# Nanobody mutations against ribosomal RNA large subunit methyltransferase H

The target is ribosomal RNA large subunit methyltransferase H from a Rickettsiales bacterium.

Target sequence: MKLKIISIGKFSRDCPYSRIFQEYKKRISNISLIEIRSLNSKNKLSLDEKKNYEKKIIFQHFKDQERIIVLDRKGKDFSSIELSNFFQKQMLNSIQDIIFIIGGPDGLADSFFKDFESISFGKNTWPHLLIRVMLIEQIYRSLQIIEGHPYHK

Starting nanobody, numbered sequentially along the chain: QVQLVESGGGSVQAGGSLRLSCAASGYIGGFPTVGWFRQAPGKEREGVAALRRAPGETYYADSVKGRFTVSLDNAKNTVYLQMNSLKPEDTALYYCAATLLFLRNILDPKKYDYWGQGTQVTVSA

Structure prediction before any mutation:
Amino acid sequence: MKLKIISIGKFSRDCPYSRIFQEYKKRISNISLIEIRSLNSKNKLSLDEKKNYEKKIIFQHFKDQERIIVLDRKGKDFSSIELSNFFQKQMLNSIQDIIFIIGGPDGLADSFFKDFESISFGKNTWPHLLIRVMLIEQIYRSLQIIEGHPYHK
Amino acid sequence: QVQLVESGGGSVQAGGSLRLSCAASGYIGGFPTVGWFRQAPGKEREGVAALRRAPGETYYADSVKGRFTVSLDNAKNTVYLQMNSLKPEDTALYYCAATLLFLRNILDPKKYDYWGQGTQVTVSA
């Protein structure tokens, strides 16, 4: 099973969030991060046009038959156990590819949330780079729960 | 698992209208991708219309474009196929199908995992 995280924006050099992210990434086989550069707001594009352009770029990373999950505040809350159950169900159904999508500071195009399932880390507003760390930690935790490792208490 | 129940098939004269329904259950999160497919006697199953999770993302075969409309009622978790200006060549067994996966070709029947039992549509000259 291949895991991808597609995110708008890039880690800056020596970012503490990047270091934590990489430590979890090393512990997970077959996971990748794809960073998409956000358009400059000084371009002639409106915010909606910028978000729609970002959506088109994200779609170029889709091949076929991937399970697509969007992270958004308006999505369904997931406990660590519920997320582990989600992964276990994908494994049981022989799902080959899972893609998680994270927007930048301005969020994703609204149509994204109509097109794809969405999950949430609660109602609070989080920095988007921290969301990447939270997601990869929860992915790791879910895999440990499935394997019966004591990481999850 | 996703479970699908079709209804609304029947017999009509050419030029008539029918509305098919596909009630979907057994999924988690957002609504699944739902496609309508048909199989005439002696022919391969073919894509007719599909809806990718949200009402704004609809797809149609060229043969039904402008005549058929797919729509979603989120409250009832039901996808509709409104068939107008029906022709005898629309006569077929109609199926709804669903998937939780992204499909590049949303009208490809080989890519769908969950299928209904089918409902007959017969259009007389």

All structures and binding effects here are computed, not measured.

## Variant 1: R104I

In the binder's CDR3, R104 hydrogen-bonds to the backbone of target F62 and K63 and contacts D64. Where does R104I stand relative to the parent sequence, the best design so far?

Result: Far behind in predicted binding. Isoleucine keeps the D64 contacts but cannot make arginine's side-chain hydrogen bonds. Binder K111 also loses its salt bridge to target D64. A long, polar side chain probably suits this target loop better.

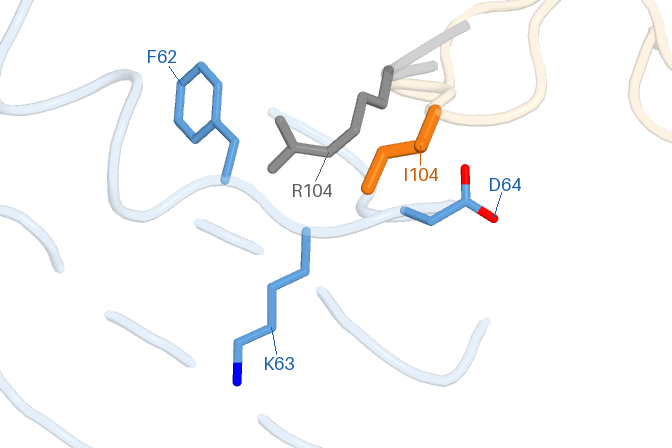
R104I beside target F62, K63 and D64, with the old side chain gray, the new one orange and target residues blue. These views use one predicted model apiece and draw its polar contacts as dashes; only those that persist from model to model count as bonds in the text.

## Variant 2: P55D

Binder P55, in CDR2, has no steady contact with the target. Does P55D gain or lose predicted affinity?

Result: It gains predicted affinity and becomes the parent sequence. D55 rests against target F59, the backbone of binder A54 hydrogen-bonds to target K55, and binder P32 meets target F116, although the K111 salt bridge is lost. Removing the rigid proline may let CDR2 settle against the target.

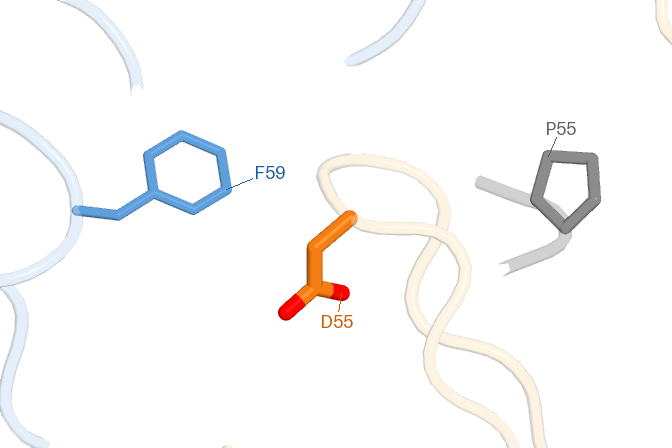
P55D near target F59, with the old binder laid onto the new pose.

## Variant 3: D55N/L100T/L103E

Binder D55 touches target F59, while CDR3 residues L100 and L103 lie against target R67 and Q65. If we introduce D55N/L100T/L103E, should we expect improvement?

Result: No, expect a large decline. The complex cannot be modelled reliably. Making two contacting leucines polar may be costly, but no single mutation can be blamed.

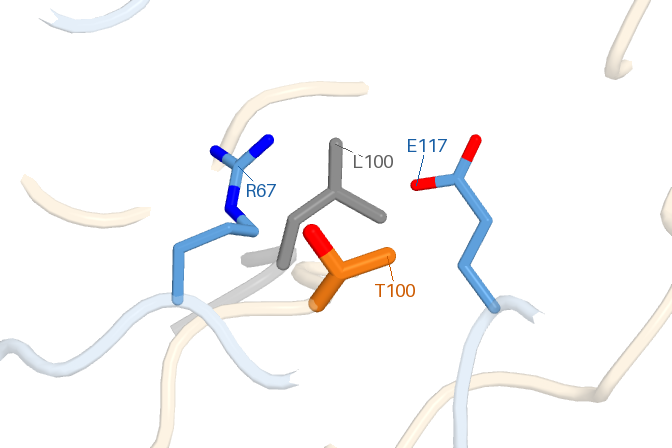
L100T with target R67 and E117.

## Variant 4: G30S/L101M/R104K

Binder G30, in CDR1, grazes target K114 through E117. In CDR3, L101 sits against target Q65, R67 and I95, and R104 bonds to the F62 and K63 backbone. Would G30S/L101M/R104K be predicted to bind more weakly or more strongly?

Result: Much more weakly, by prediction. S30 hydrogen-bonds to the target K114 backbone, but binder R53 stops doing so. M101 keeps leucine's partners and adds E66. K104 loses the bonds to F62 and K63, a plausible contributor to the drop.

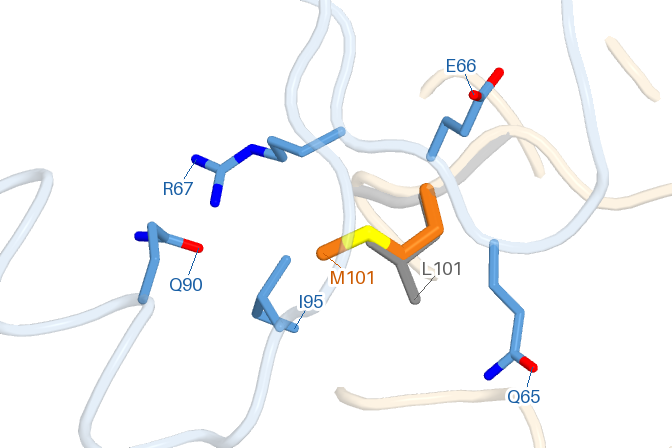
L101M among target Q65, E66, R67 and I95.

## Variant 5: D55E/R104K/N105K

Binder D55 meets target F59, R104 engages the F62 to D64 loop, and N105 only brushes D64. Could D55E/R104K/N105K boost predicted binding?

Result: No, it is predicted to reduce binding. E55 and K105 keep the old contacts, while K104 again misses the F62 and K63 backbone, and binder R53 loses its bond to target K114. Positive charge alone seems not to replace arginine's branched hydrogen-bonding group, though the mutations are not separated.

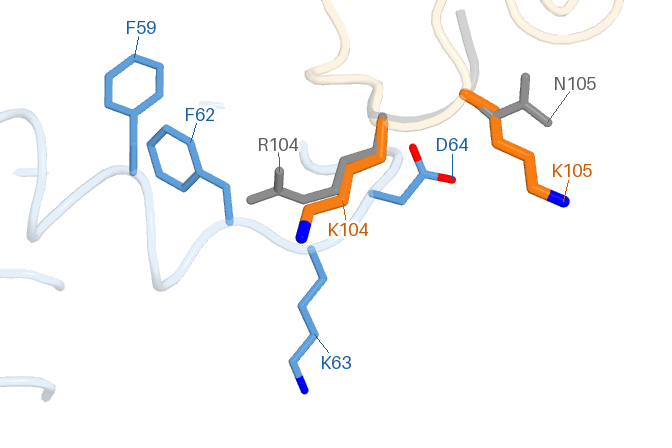
R104K and N105K near target F62, K63 and D64.

## Variant 6: A54S/D55I/L100E

Binder A54 nestles against target F59, D115 and F116, D55 touches F59, and L100 touches R67. Where does A54S/D55I/L100E stand against the parent sequence?

Result: Behind it in predicted binding. S54 gains a hydrogen bond to target D115 but leaves both aromatic rings, while I55 stays on F59. E100 forms a salt bridge with target R67 yet sits near the negative E117. Repulsion and lost packing may outweigh the new bonds.

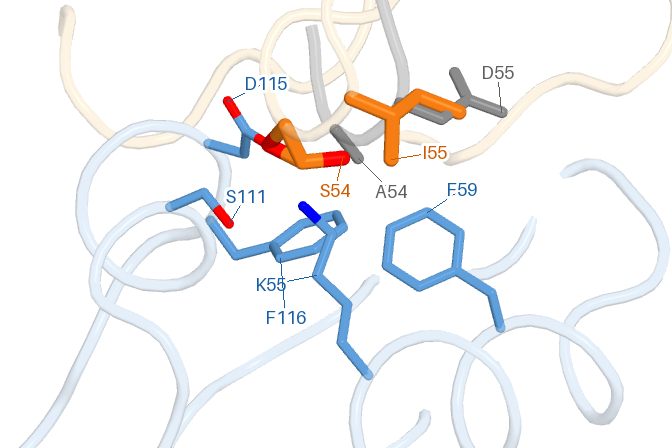
A54S and D55I with target K55, F59, D115 and F116.

## Variant 7: D55R/F102L/R104T

Binder F102, in CDR3, packs against target F62 and I68, and its backbone pairs with Q65 and E66. D55 contacts target F59, and R104 holds the F62 to D64 loop. Is D55R/F102L/R104T expected to gain or lose affinity?

Result: It loses a great deal of predicted affinity, and no dependable pose emerges. Shrinking two central side chains while reversing a charge probably removes too much support.

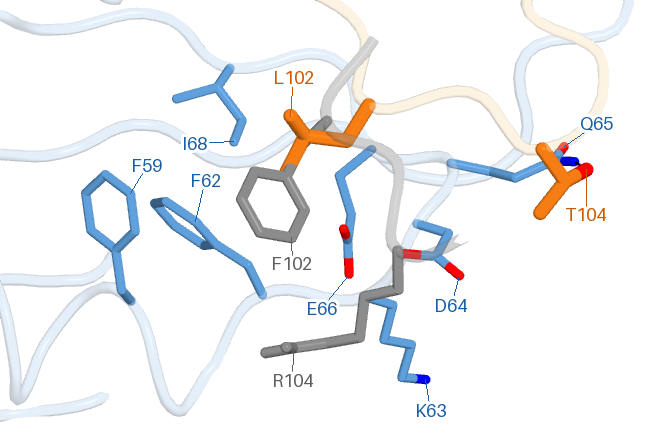
F102L and R104T near target F62, K63, D64 and I68.

## Variant 8: F31W/A54S/L101N

Binder F31, in CDR1, skims target D115. A54 contacts target F59, D115 and F116, and L101 contacts Q65, R67 and I95. Should we expect F31W/A54S/L101N to improve the binder?

Result: No, expect a decline. W31 and S54 preserve the old contacts, but N101 gives up target R67 and I95, touching only Q65 and E66. That lost packing is the most visible candidate for the cause.

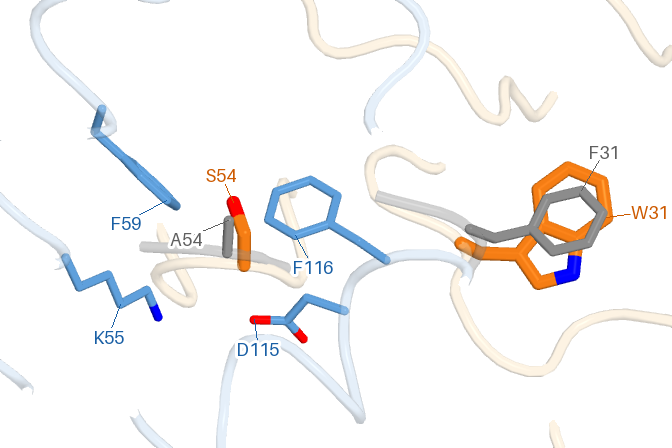
A54S and F31W with target K55, F59, D115 and F116.

## Variant 9: L101N

Here only binder L101, which lies against target Q65, R67 and I95, changes. Would L101N be expected to bind more weakly or more strongly?

Result: More weakly, the prediction says. Asparagine again loses R67 and I95, so this mutation alone could account for the previous decline. Leucine probably suits the nonpolar surface formed by I95 and the stem of R67 better than a polar amide does.

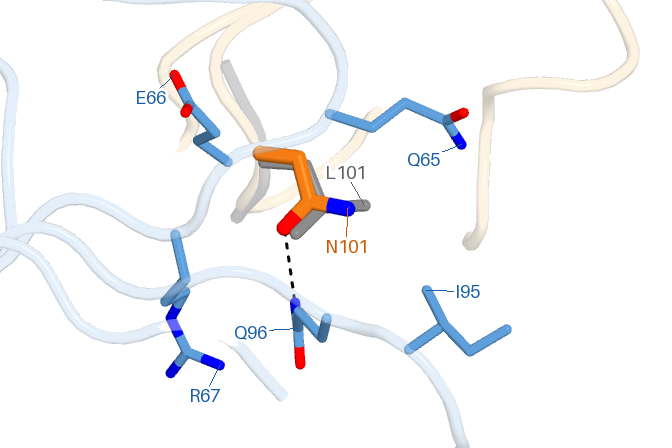
L101N among target Q65, E66, R67 and I95.

## Variant 10: R53K/D55E/L101T

Binder R53, in CDR2, hydrogen-bonds to the target K114 backbone. D55 touches target F59, and L101 touches Q65, R67 and I95. Could R53K/D55E/L101T strengthen modelled binding?

Result: No, binding is predicted to fall. K53 rests on target D115 without the K114 bond, E55 remains on F59, and the shorter T101 keeps I95 but loses R67. Either loss could contribute.

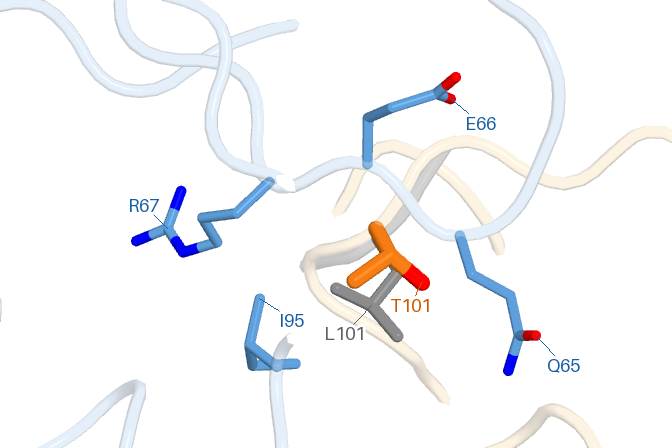
L101T with target Q65, E66, R67 and I95.

## Variant 11: F31N

Binder F31 makes only glancing contact with target D115. Where does F31N stand relative to the parent sequence?

Result: Far behind, by prediction. N31 has no steady target contact, binder P32 leaves target F116, and binder R53 loses its bond to K114. The effect looks indirect: a hydrophobic residue at 31 may hold the neighboring binder loops in shape.

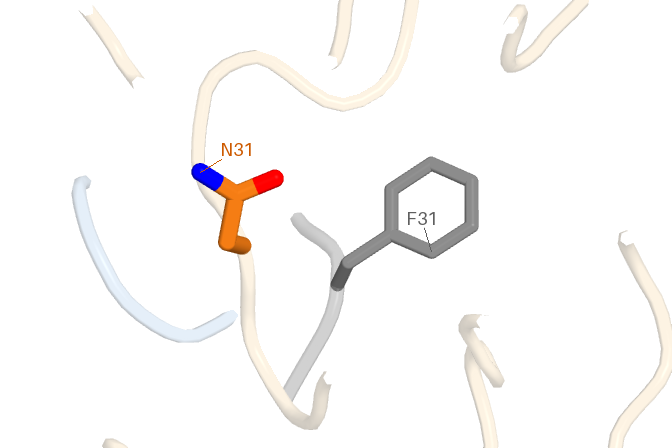
F31N, with no target residue close enough to be drawn.

## Variant 12: G30N/L101I/N105S

Binder G30 and N105 lightly touch the target near K114 and at D64, respectively, while L101 packs against Q65, R67 and I95. Does G30N/L101I/N105S gain or lose computed affinity?

Result: It loses predicted affinity. I101 keeps leucine's partners and adds E66, and the other two positions remain peripheral. The contacts do not explain this decline.

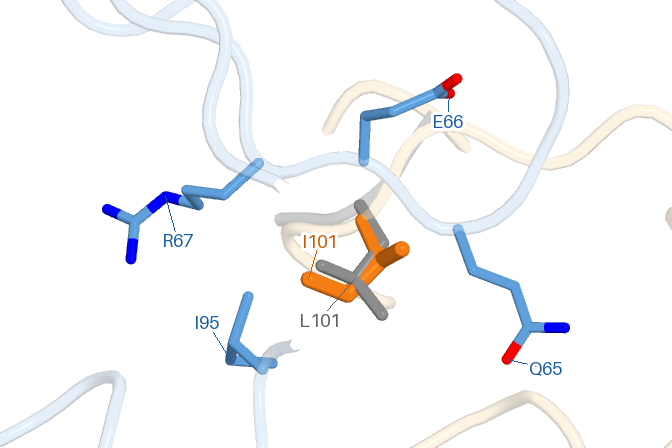
L101I among target Q65, E66, R67 and I95.

## Variant 13: R53Y/L100W/R104V

Binder R53 bonds to the backbone of target K114, and R104 to that of F62 and K63. L100 lies on target R67. If we introduce R53Y/L100W/R104V, should we expect improvement?

Result: No, expect a steep decline, with no trustworthy placement of the binder. Losing both arginines probably matters, and tryptophan may crowd the interface, but their shares are unknown.

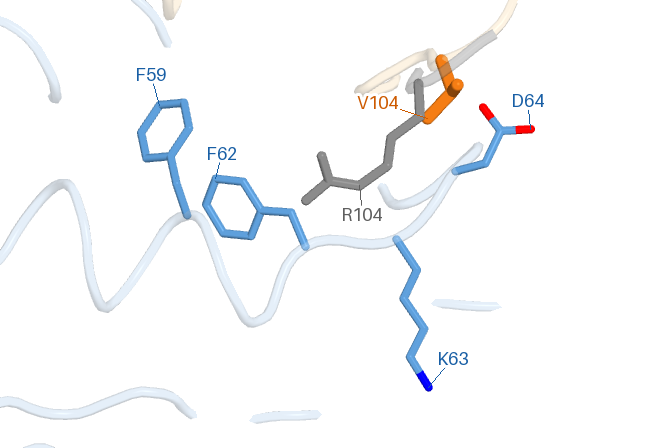
R104V near target F59, F62, K63 and D64.

## Variant 14: P32L/F102W/D113S

Binder P32, in CDR1, touches target F116, and F102 packs against F62 and I68. Binder D113, in CDR3, has no steady contact. Would P32L/F102W/D113S be predicted to bind more weakly or more strongly?

Result: More strongly, as modelled, and it becomes the parent sequence. L32 adds target I68, while W102 adds F59 and retains the backbone pairing with Q65 and E66. S113 stays clear of the target, and the salt bridge from binder K111 to target D64 returns. Fuller coverage of the hydrophobic patch is a reasonable explanation, though no mutation is isolated.

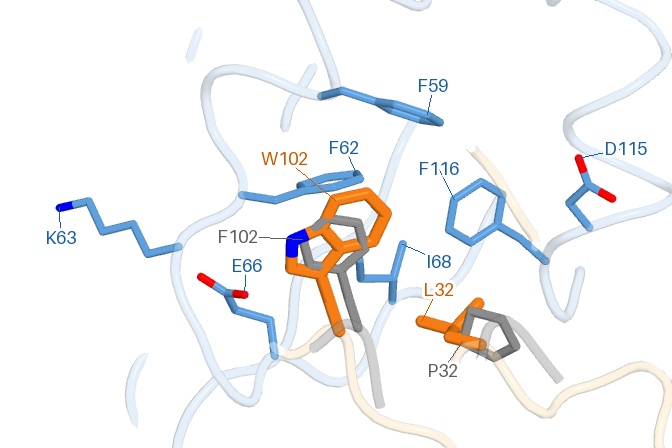
F102W and P32L with target F59, F62, I68 and F116.

## Variant 15: G30S

In the new parent sequence, binder G30 has no steady target contact. Could G30S boost predicted binding?

Result: No, predicted binding stays about level, and the parent sequence is kept. S30 merely grazes target E117, suggesting that this edge position has room for serine but gains little from it.

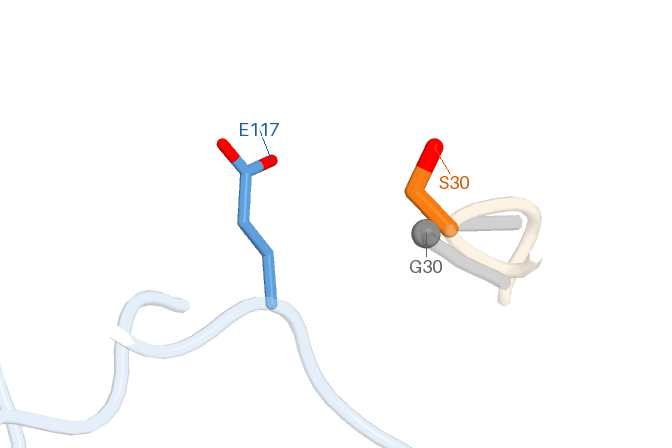
G30S near target E117.

## Variant 16: F31I

Binder F31 now lacks any steady contact with the target. Where does F31I stand relative to the parent sequence?

Result: About level in predicted binding, so it is not carried forward. I31 brushes target D115, and binder Y27 gains a hydrogen bond to target E117, while binder A54 slips off D115. Alongside F31N, tested on an earlier parent, this suggests that position 31 needs hydrophobicity more than an aromatic ring.

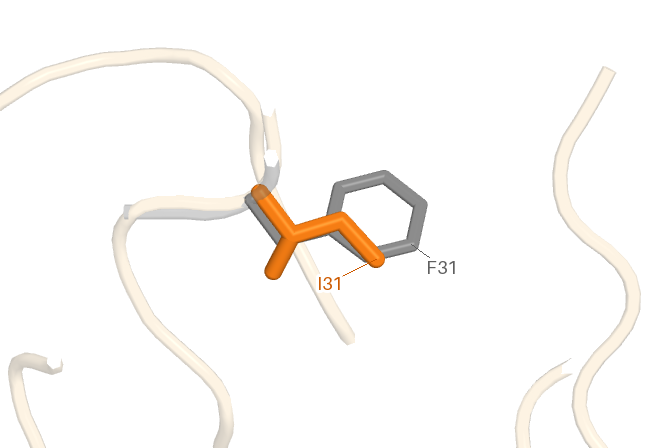
F31I, with no target residue near enough to be shown.

## The final design

The best design is variant 14, carrying P32L/P55D/F102W/D113S. It is predicted to bind better than the starting nanobody, with moderate confidence in the modelled interface.

Final sequence: QVQLVESGGGSVQAGGSLRLSCAASGYIGGFLTVGWFRQAPGKEREGVAALRRADGETYYADSVKGRFTVSLDNAKNTVYLQMNSLKPEDTALYYCAATLLWLRNILDPKKYSYWGQGTQVTVSA

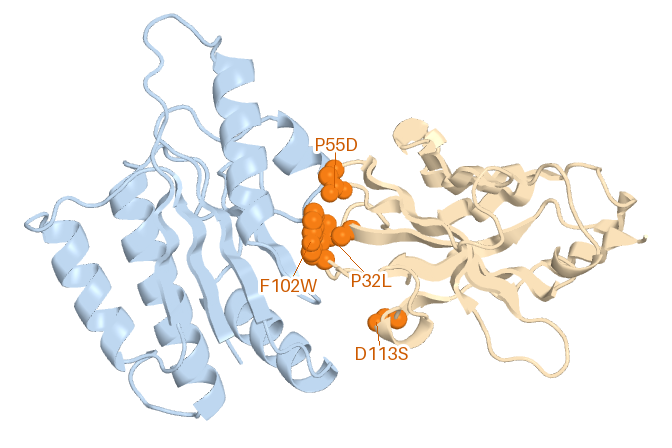
The final complex, with the target pale blue, the binder pale orange and side chains that differ from the start as orange spheres.

## What this target wants from a binder

The predictions favor covering the hydrophobic patch of target F59, F62, I68 and F116. The best design does so with W102, whose backbone also pairs with target Q65 and E66, supported by L32 and the small A54. Aspartate is preferred over proline at binder position 55, and leucine is favored at 101, against target R67 and I95.

Around that patch, the predictions favor keeping binder R53 by the target K114 and D115 backbone, and R104 beside target D64, which also pairs with binder K111. Every variant replacing R104 is predicted to bind worse, although its bonds to F62 and K63 are not seen in the final model, so its exact role is uncertain.

The clearest changes to avoid are isoleucine at 104 and asparagine at 101 or at 31, where a hydrophobic side chain appears to support the interface indirectly. Variants replacing L100 also fare worse in prediction, though always with other mutations present.